A proline sits in a loop of the target, a HicA-family addiction module toxin from a Chloroflexota bacterium, with an arginine and an aspartate nearby and a helix alongside. This is the surface that our binder, a nanobody, faces. Every structure and every change in binding here comes from computation, not from experiment.

Target sequence: MLISEARAVAKRDNRVDAMRRNPSSVRFDDLCRLLEDHGFTMRPHSGGSHRVFRHPQLADNLSIPERRPAVRAVYVKKALRAIDAIEEE

Starting nanobody: QVQLQESGGGLVQPGGSLRLSCAASGSISSKNVMGWYRQTPGNQRELVATINSGGDTDYADSLKGRFTISRENAENTVYLQMNSLKPEDTAIYYCKYRSFITIVDSTKYWGQGTQVTVSS

The two are predicted to dock like this:
């Protein structure tokens, strides 16, 4: 039995786990990249401080306010819940 | 609580066109996504196109504008216009309806599938 499964070929995203453990320290750019890597598309900027993301499997858009040095934890948690709702097929 | 009625499949020559339709009835939610998936033997279902109740659409990259999804809101019916069909488009096409209560909580419904065959 070779290596395996949990380690060598896991599709688990370590960034998701890290952000769950510490949602208060997530930079906006890192969250945007995570969302895009999970199939979200950033909508064209419509003004204001929010960026809007869409995913083919979700009915609602996800709105994330840009904030330095980090996104507020409530929005990080909302983004992670949206990723959890995506079925991998 | 939701019933899906698919139609429009069949046999067509390469380069031809088909229009699939899927009508949803029953307890229709205001927040939903409808779409088309396809499956060939031995493979998982793959996304073709989706459209939400607000009209936002998404397509599989490989389709390159050959397919167009549209929605008639009054009837909760979605259409897939399939142009310039190729033999590799041969598959069973399934309608999917996903109803949302929250961003996380949803219920999924699948149609029975309609066969599309592209062959000389």
């Amino acid at each position: 039995m070779l290596i395996s499964e949990a380690r060598a070929v896991a599709k688990r995203d370590n960034r998701v786990d890290a952000m769950r453990r510490n949602p208060s320290s997530v930079r906006f750019d890192d969250l945007c990249r995570l969302l895009e890597d999970h199939g979200f598309t950033m909508r064209p900027h419509s003004g204001g401080s929010h960026r809007v993301f869409r995913h083919p499997q979700l009915a609602d858009n996800l709105s994330i306010p840009e904030r330095r040095p980090a996104v507020r934890a409530v929005y990080v948690k909302k983004a992670l819940r949206a990723i959890d709702a995506i079925e991998e097929e | 609580q939701v019933q899906l009625q698919e139609s429009g499949g069949g046999l067509v020559q390469p380069g031809g066109s088909l229009r699939l339709s899927c009508a949803a009835s029953g307890s229709i939610s205001s927040k939903n996504v409808m779409g088309w998936y396809r499956q060939t033997p031995g493979n998982q279902r793959e996304l073709v196109a989706t459209i939400n109740s607000g009209g936002d659409t998404d397509y599989a990259d490989s389709l390159k504008g050959r397919f167009t999804i549209s929605r008639e809101n009054a009837e909760n019916t979605v259409y897939l216009q399939m142009n310039s069909l190729k033999p590799e488009d041969t598959a069973i096409y399934y309608c999917k309806y996903r109803s949302f209560i929250t961003i996380v909580d949803s219920t999924k419904y699948w149609g029975q599938g309609t066969q599309v065959t592209v062959s000389s």

Residues are numbered sequentially along each chain, not by an antibody scheme. At the start, the binder's CDR1 and CDR2 meet the target loop from R54 to D60, while CDR3 touches both that loop and the helix carrying R81 and A85.

## Design 1: R98→N and K108→Q

In CDR3, the binder's R98 hydrogen-bonds to the target's Q57 and the backbone of A85, while K108 forms a salt bridge with the target's E87. How is a variant with R98→N and K108→Q predicted to bind compared with the starting design?

Result: More weakly. No reliable pose emerges. Shorter, neutral side chains probably give up reach and attraction to the target's acidic tail, though the two substitutions cannot be judged separately.

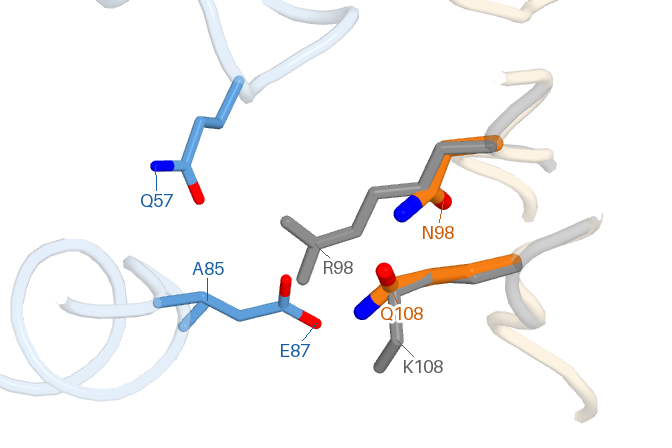
R98→N and K108→Q near the target's Q57, A85 and E87, with old side chains gray, new ones orange and target residues blue. Each close-up shows one of several predicted models, with close polar atoms joined by dashes; the text goes by what most predictions agree on, which may be fewer bonds.

## Design 2: D58→L

The binder's D58, in CDR2, pairs with the target's R54 and rests against P56. Say we engineer in D58→L. Is the prediction gain, loss or no real change?

Result: A large gain, and this becomes the best design so far. Leucine lies against the target's P56 and Q57, and the interface rearranges. The binder's N52 trades a hydrogen bond to the backbone of A59 for bonds to the backbone of the target's H55 and L58. Binder V33 picks up Q57, while T50 and R98 each lose a hydrogen bond. Covering the proline with a nonpolar side chain seems worth more than the salt bridge.

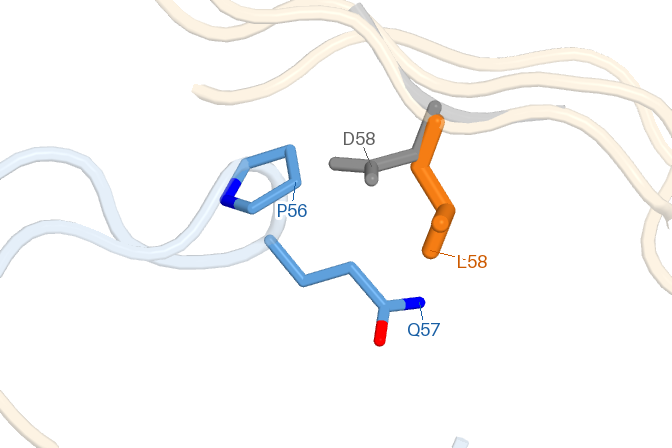
D58→L beside the target's P56 and Q57.

## Design 3: L58→R

The binder's L58 now covers the target's P56 and Q57. Does L58→R raise predicted binding?

Result: It doesn't; it lowers it sharply, leaving the binder's placement uncertain. Arginine probably makes a poor cover for proline, and its charge may be unwelcome near the target's R54.

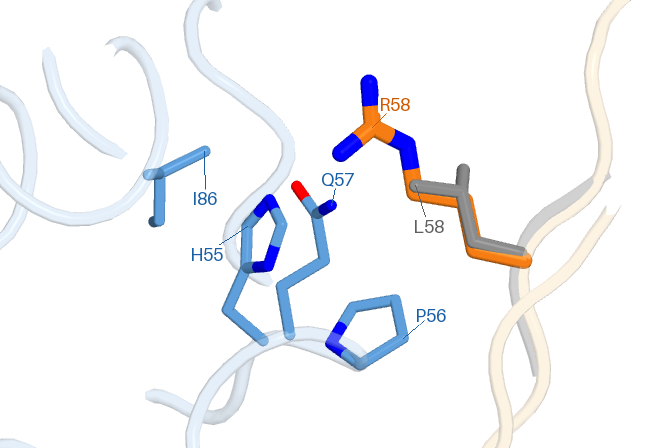
L58→R with the target's H55, P56, Q57 and I86.

## Design 4: N52→F and F100→I

The binder's N52 touches the target's P56 and hydrogen-bonds to the backbone of H55 and L58. In CDR3, F100 lies on the target's L58 and A59. Should N52→F with F100→I be considered a predicted gain-of-binding variant?

Result: No, it loses a great deal, and no dependable complex is modelled. Phenylalanine cannot make asparagine's hydrogen bonds, and isoleucine offers less surface than a ring. Either could be responsible.

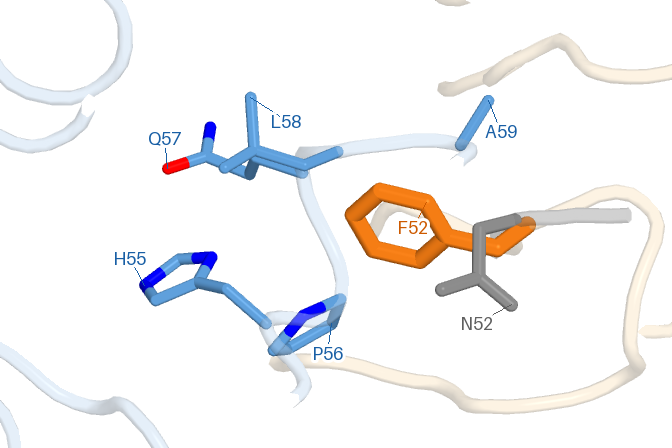
N52→F against the target loop from H55 to A59.

## Design 5: L58→I

L58→I swaps the binder leucine on the target's P56 and Q57 for its isomer. How is this variant expected to bind relative to the best design so far?

Result: Far more weakly. Isoleucine keeps P56 but loses Q57. It branches closer to the backbone, which suggests that shape matters here as well as hydrophobicity.

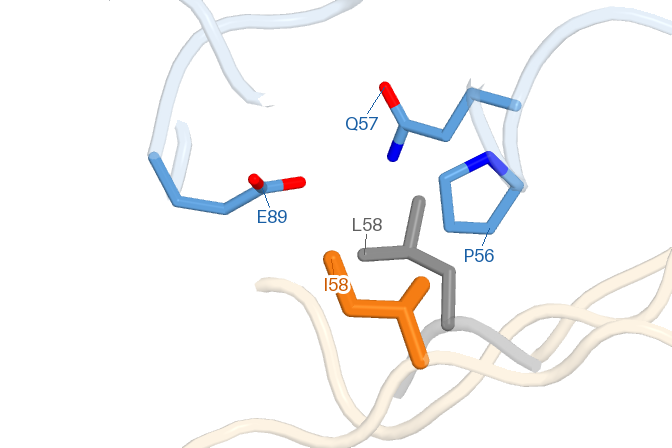
L58→I near the target's P56, Q57 and E89.

## Design 6: D56→F and R98→Y

The binder's D56, in CDR2, now forms a salt bridge with the target's R54 and touches P56, while R98 hydrogen-bonds to the backbone of Q57. With D56→F and R98→Y, is the prediction gain, loss or no real change?

Result: A large loss, with no trustworthy pose. Aromatic rings replace two charged groups, so lost polar contacts and added bulk are both plausible causes.

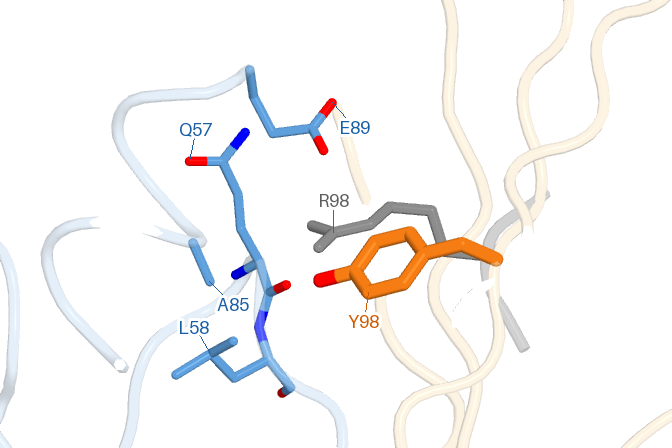
R98→Y among the target's Q57, L58, A85 and E89.

## Design 7: K31→R and I103→L

In CDR1, the binder's K31 lies against the target's D60 in a salt bridge. In CDR3, I103 touches the target's D60 and L62. Do K31→R and I103→L together raise predicted binding?

Result: They do, and both are carried forward. R31 keeps the salt bridge, while L103 stays on D60 and exchanges L62 for the helix residue K78. Arginine may pair better with the carboxylate, or leucine may fit better between loop and helix.

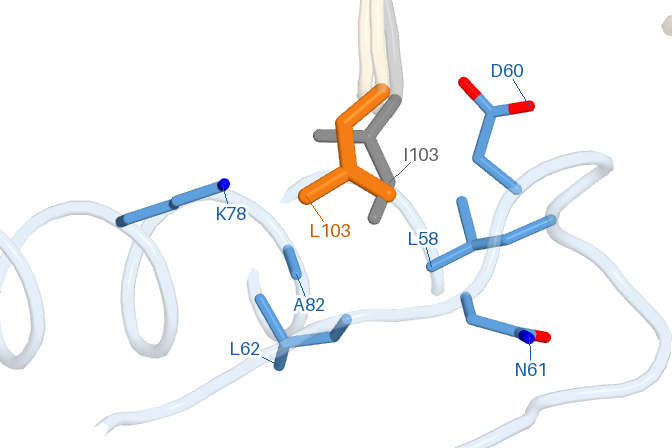
I103→L among the target's D60, L62 and K78.

## Design 8: V33→F and T57→W

The binder's V33, in CDR1, sits against the target's Q57 and L58, whereas T57, in CDR2, only grazes P56. Should V33→F with T57→W count as a predicted gain-of-binding variant?

Result: No, it loses heavily. F33 touches only Q57, W57 still just grazes P56, and the binder's R98 loses its hydrogen bond to the backbone of Q57. The extra bulk seems to disturb the fit without adding useful contact.

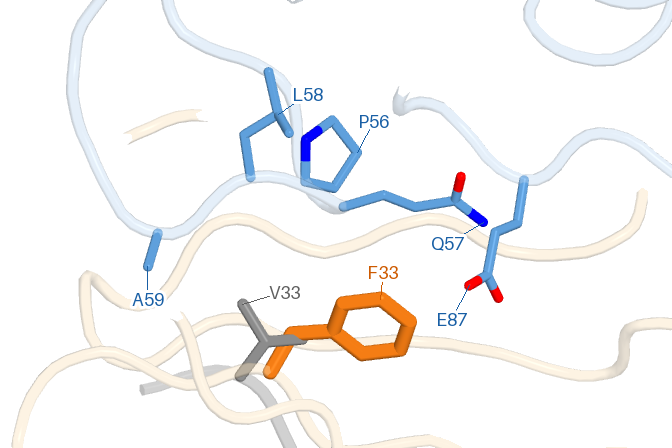
V33→F facing the target's P56, Q57, L58 and A59.

## Design 9: N52→D and L58→D

The binder's N52 bonds to the backbone of the target's H55 and L58, and the binder's own L58 covers P56 and Q57. How is the N52→D, L58→D variant predicted to compare with the best design so far?

Result: It binds far more weakly, and its position cannot be pinned down. Aspartate at 58 undoes the substitution of design 2. At 52 it lacks the amide group that donates hydrogen bonds, which may add to the damage.

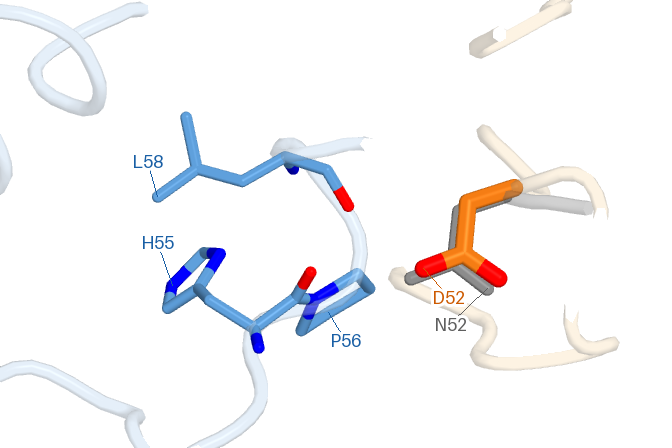
N52→D beside the target's H55, P56 and L58.

## Design 10: R31→K and L58→K

The binder's R31 pairs with the target's D60, and its L58 rests on P56 and Q57. Say we introduce R31→K and L58→K. Should we expect gain, loss or no real change?

Result: A large predicted loss, without a credible pose. Lysine at 31 reaches D60 in earlier designs, so suspicion falls mainly on position 58, where arginine also fares badly.

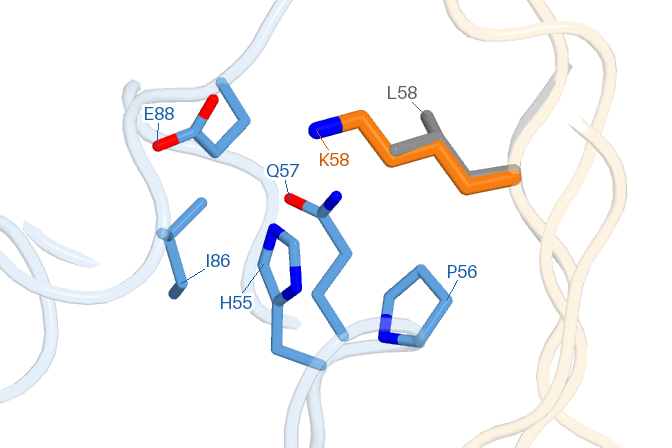
L58→K with the target's H55, P56, Q57, I86 and E88.

## Design 11: N52→L and D56→R

The binder's N52 hydrogen-bonds to the target loop's backbone, and D56 pairs with the target's R54. Both touch P56. Do N52→L and D56→R raise predicted binding?

Result: They don't; they lower it greatly, and the model cannot place the binder with confidence. Leucine has no hydrogen-bonding side chain, and arginine would face the like charge of R54. Either or both may explain it.

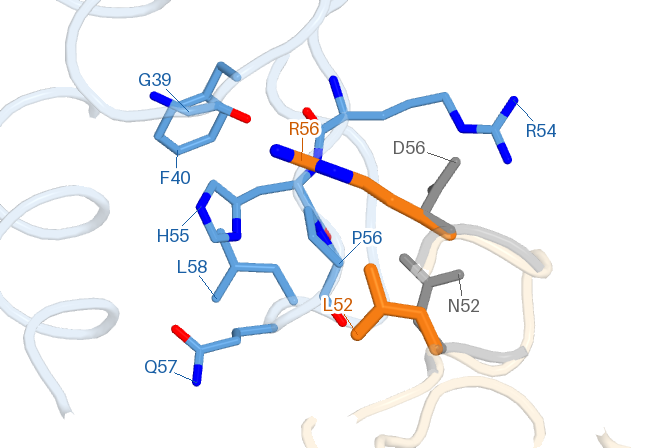
N52→L and D56→R around the target's R54, H55, P56, Q57 and L58.

## Design 12: T57→Q and L58→I

The binder's T57 brushes the target's P56, and its L58 contacts both P56 and Q57. Is T57→Q with L58→I a predicted gain-of-binding variant?

Result: No, it loses binding. The new glutamine hardly reaches P56, and isoleucine again misses the target's Q57. The drop is smaller than in design 5, but the parent differs too, so glutamine cannot be credited with softening it.

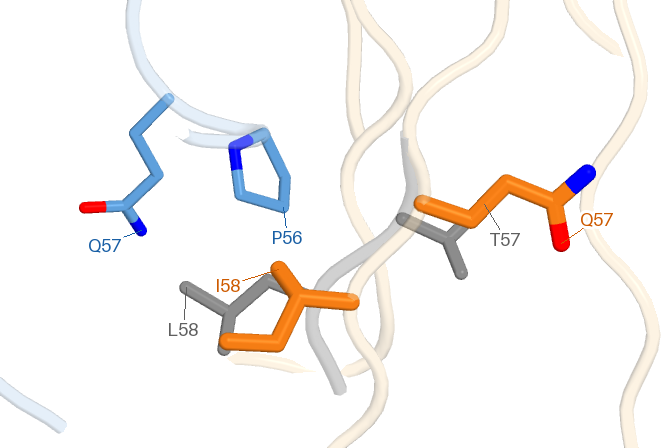
T57→Q and L58→I next to the target's P56 and Q57.

## Design 13: L103→V

The binder's L103 lies between the target's D60 and K78. How is the L103→V variant expected to bind compared with the best design so far?

Result: More weakly. Valine touches the same residues, but with one carbon fewer it probably fills the space less well.

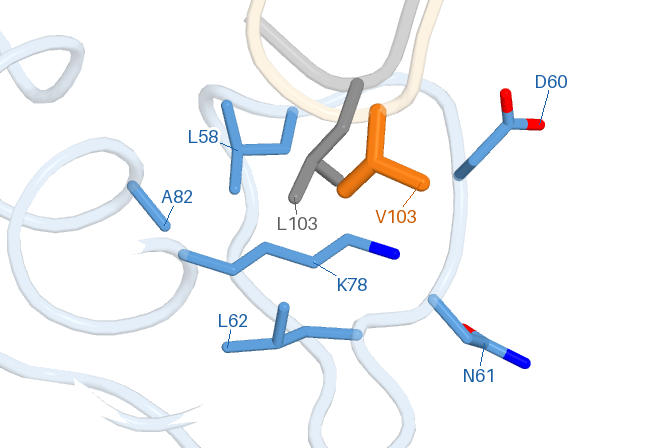
L103→V among the target's D60, L62, K78 and A82.

## Design 14: V33→F

Say we make V33→F alone, replacing the binder valine that meets the target's Q57 and L58. Is the prediction gain, loss or no real change?

Result: A large loss. F33 lets go of the target's L58, and the binder's N52 and R98 lose their hydrogen bonds to the backbone of H55 and Q57, respectively. The ring probably crowds the loop, and it suffices to explain design 8.

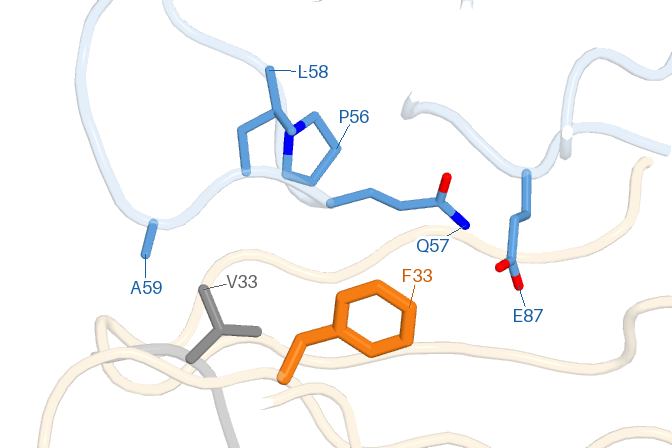
V33→F beside the target's P56, Q57, L58 and A59.

## Design 15: I28→T and T107→I

Neither the binder's I28, in CDR1, nor T107, in CDR3, keeps a lasting contact with the target. Do I28→T and T107→I raise predicted binding?

Result: They do, and both join the best design so far. Neither new residue holds the target either, so the contacts do not explain the gain. An effect on the binder's loop shapes is possible.

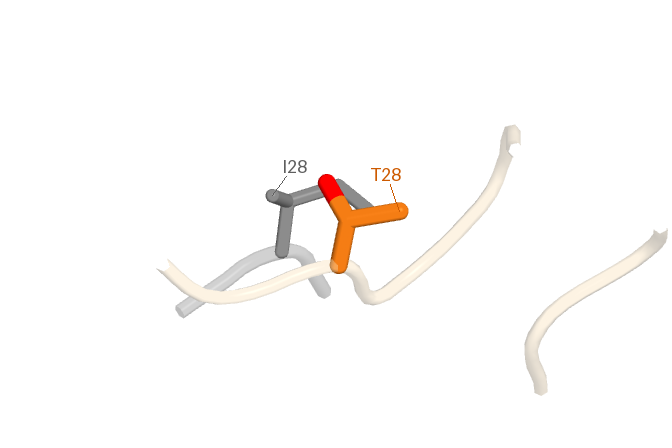
I28→T, with no target residue close enough to draw.

## Design 16: N32→S

The binder's N32, in CDR1, only skims the target's A59. Should N32→S be considered a predicted gain-of-binding variant?

Result: No, binding is about neutral, and N32 stays. Serine skims A59 too, so little seems to depend on this contact.

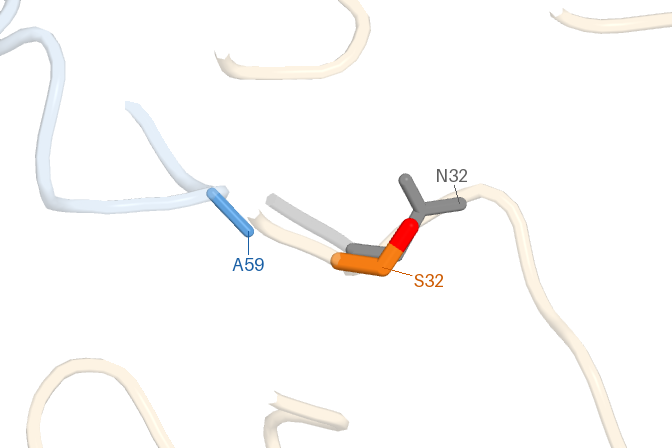
N32→S near the target's A59.

## Design 17: L58→A and V104→T

The binder's L58 covers the target's P56 and Q57, while V104, in CDR3, sits on the helix at R81, A82 and A85. How is the L58→A, V104→T variant predicted to bind compared with the best design so far?

Result: More weakly. Alanine reaches only P56, and the binder's K108 loses a salt bridge with the target's E89. Threonine keeps the helix contacts but brings a hydroxyl to a largely nonpolar patch. Either substitution could contribute.

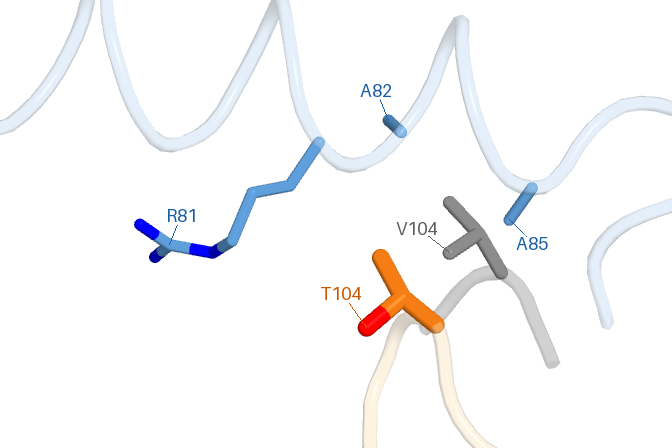
V104→T against the target's R81, A82 and A85.

## What this target wants

The best design overall is design 15, carrying I28→T, K31→R, D58→L, I103→L and T107→I. It has a confidently modelled interface and is predicted to bind far better than the start.

Final nanobody: QVQLQESGGGLVQPGGSLRLSCAASGSTSSRNVMGWYRQTPGNQRELVATINSGGDTLYADSLKGRFTISRENAENTVYLQMNSLKPEDTAIYYCKYRSFITLVDSIKYWGQGTQVTVSS

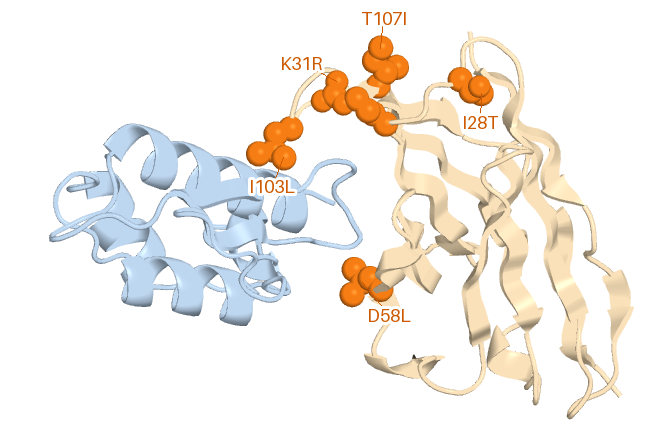
The final complex, with the target pale blue, the binder pale orange and side chains that differ from the start as orange spheres.

The predictions favor a close fit around the target's P56 loop. The clearest preference is leucine at binder position 58, covering P56 and Q57; aspartate, arginine and isoleucine all do worse. Position 33 favors compact valine over phenylalanine, and 103 favors leucine over valine between the target's D60 and K78.

Other roles rest on modelled contacts and paired substitutions, so they are less certain. The binder's N52 and R98 hydrogen-bond to the loop's backbone, F100 covers the target's L58 and A59, and V104 supplies nonpolar contact with the helix. Opposite charges meet around them: binder R31 with target D60, binder D56 with target R54, and binder K96, R98 and K108 with target E89.

The predictions argue against charge or a different shape at binder position 58, bulk at 33, and combinations that remove the hydrogen-bonding or charged groups at 52, 56 and 98.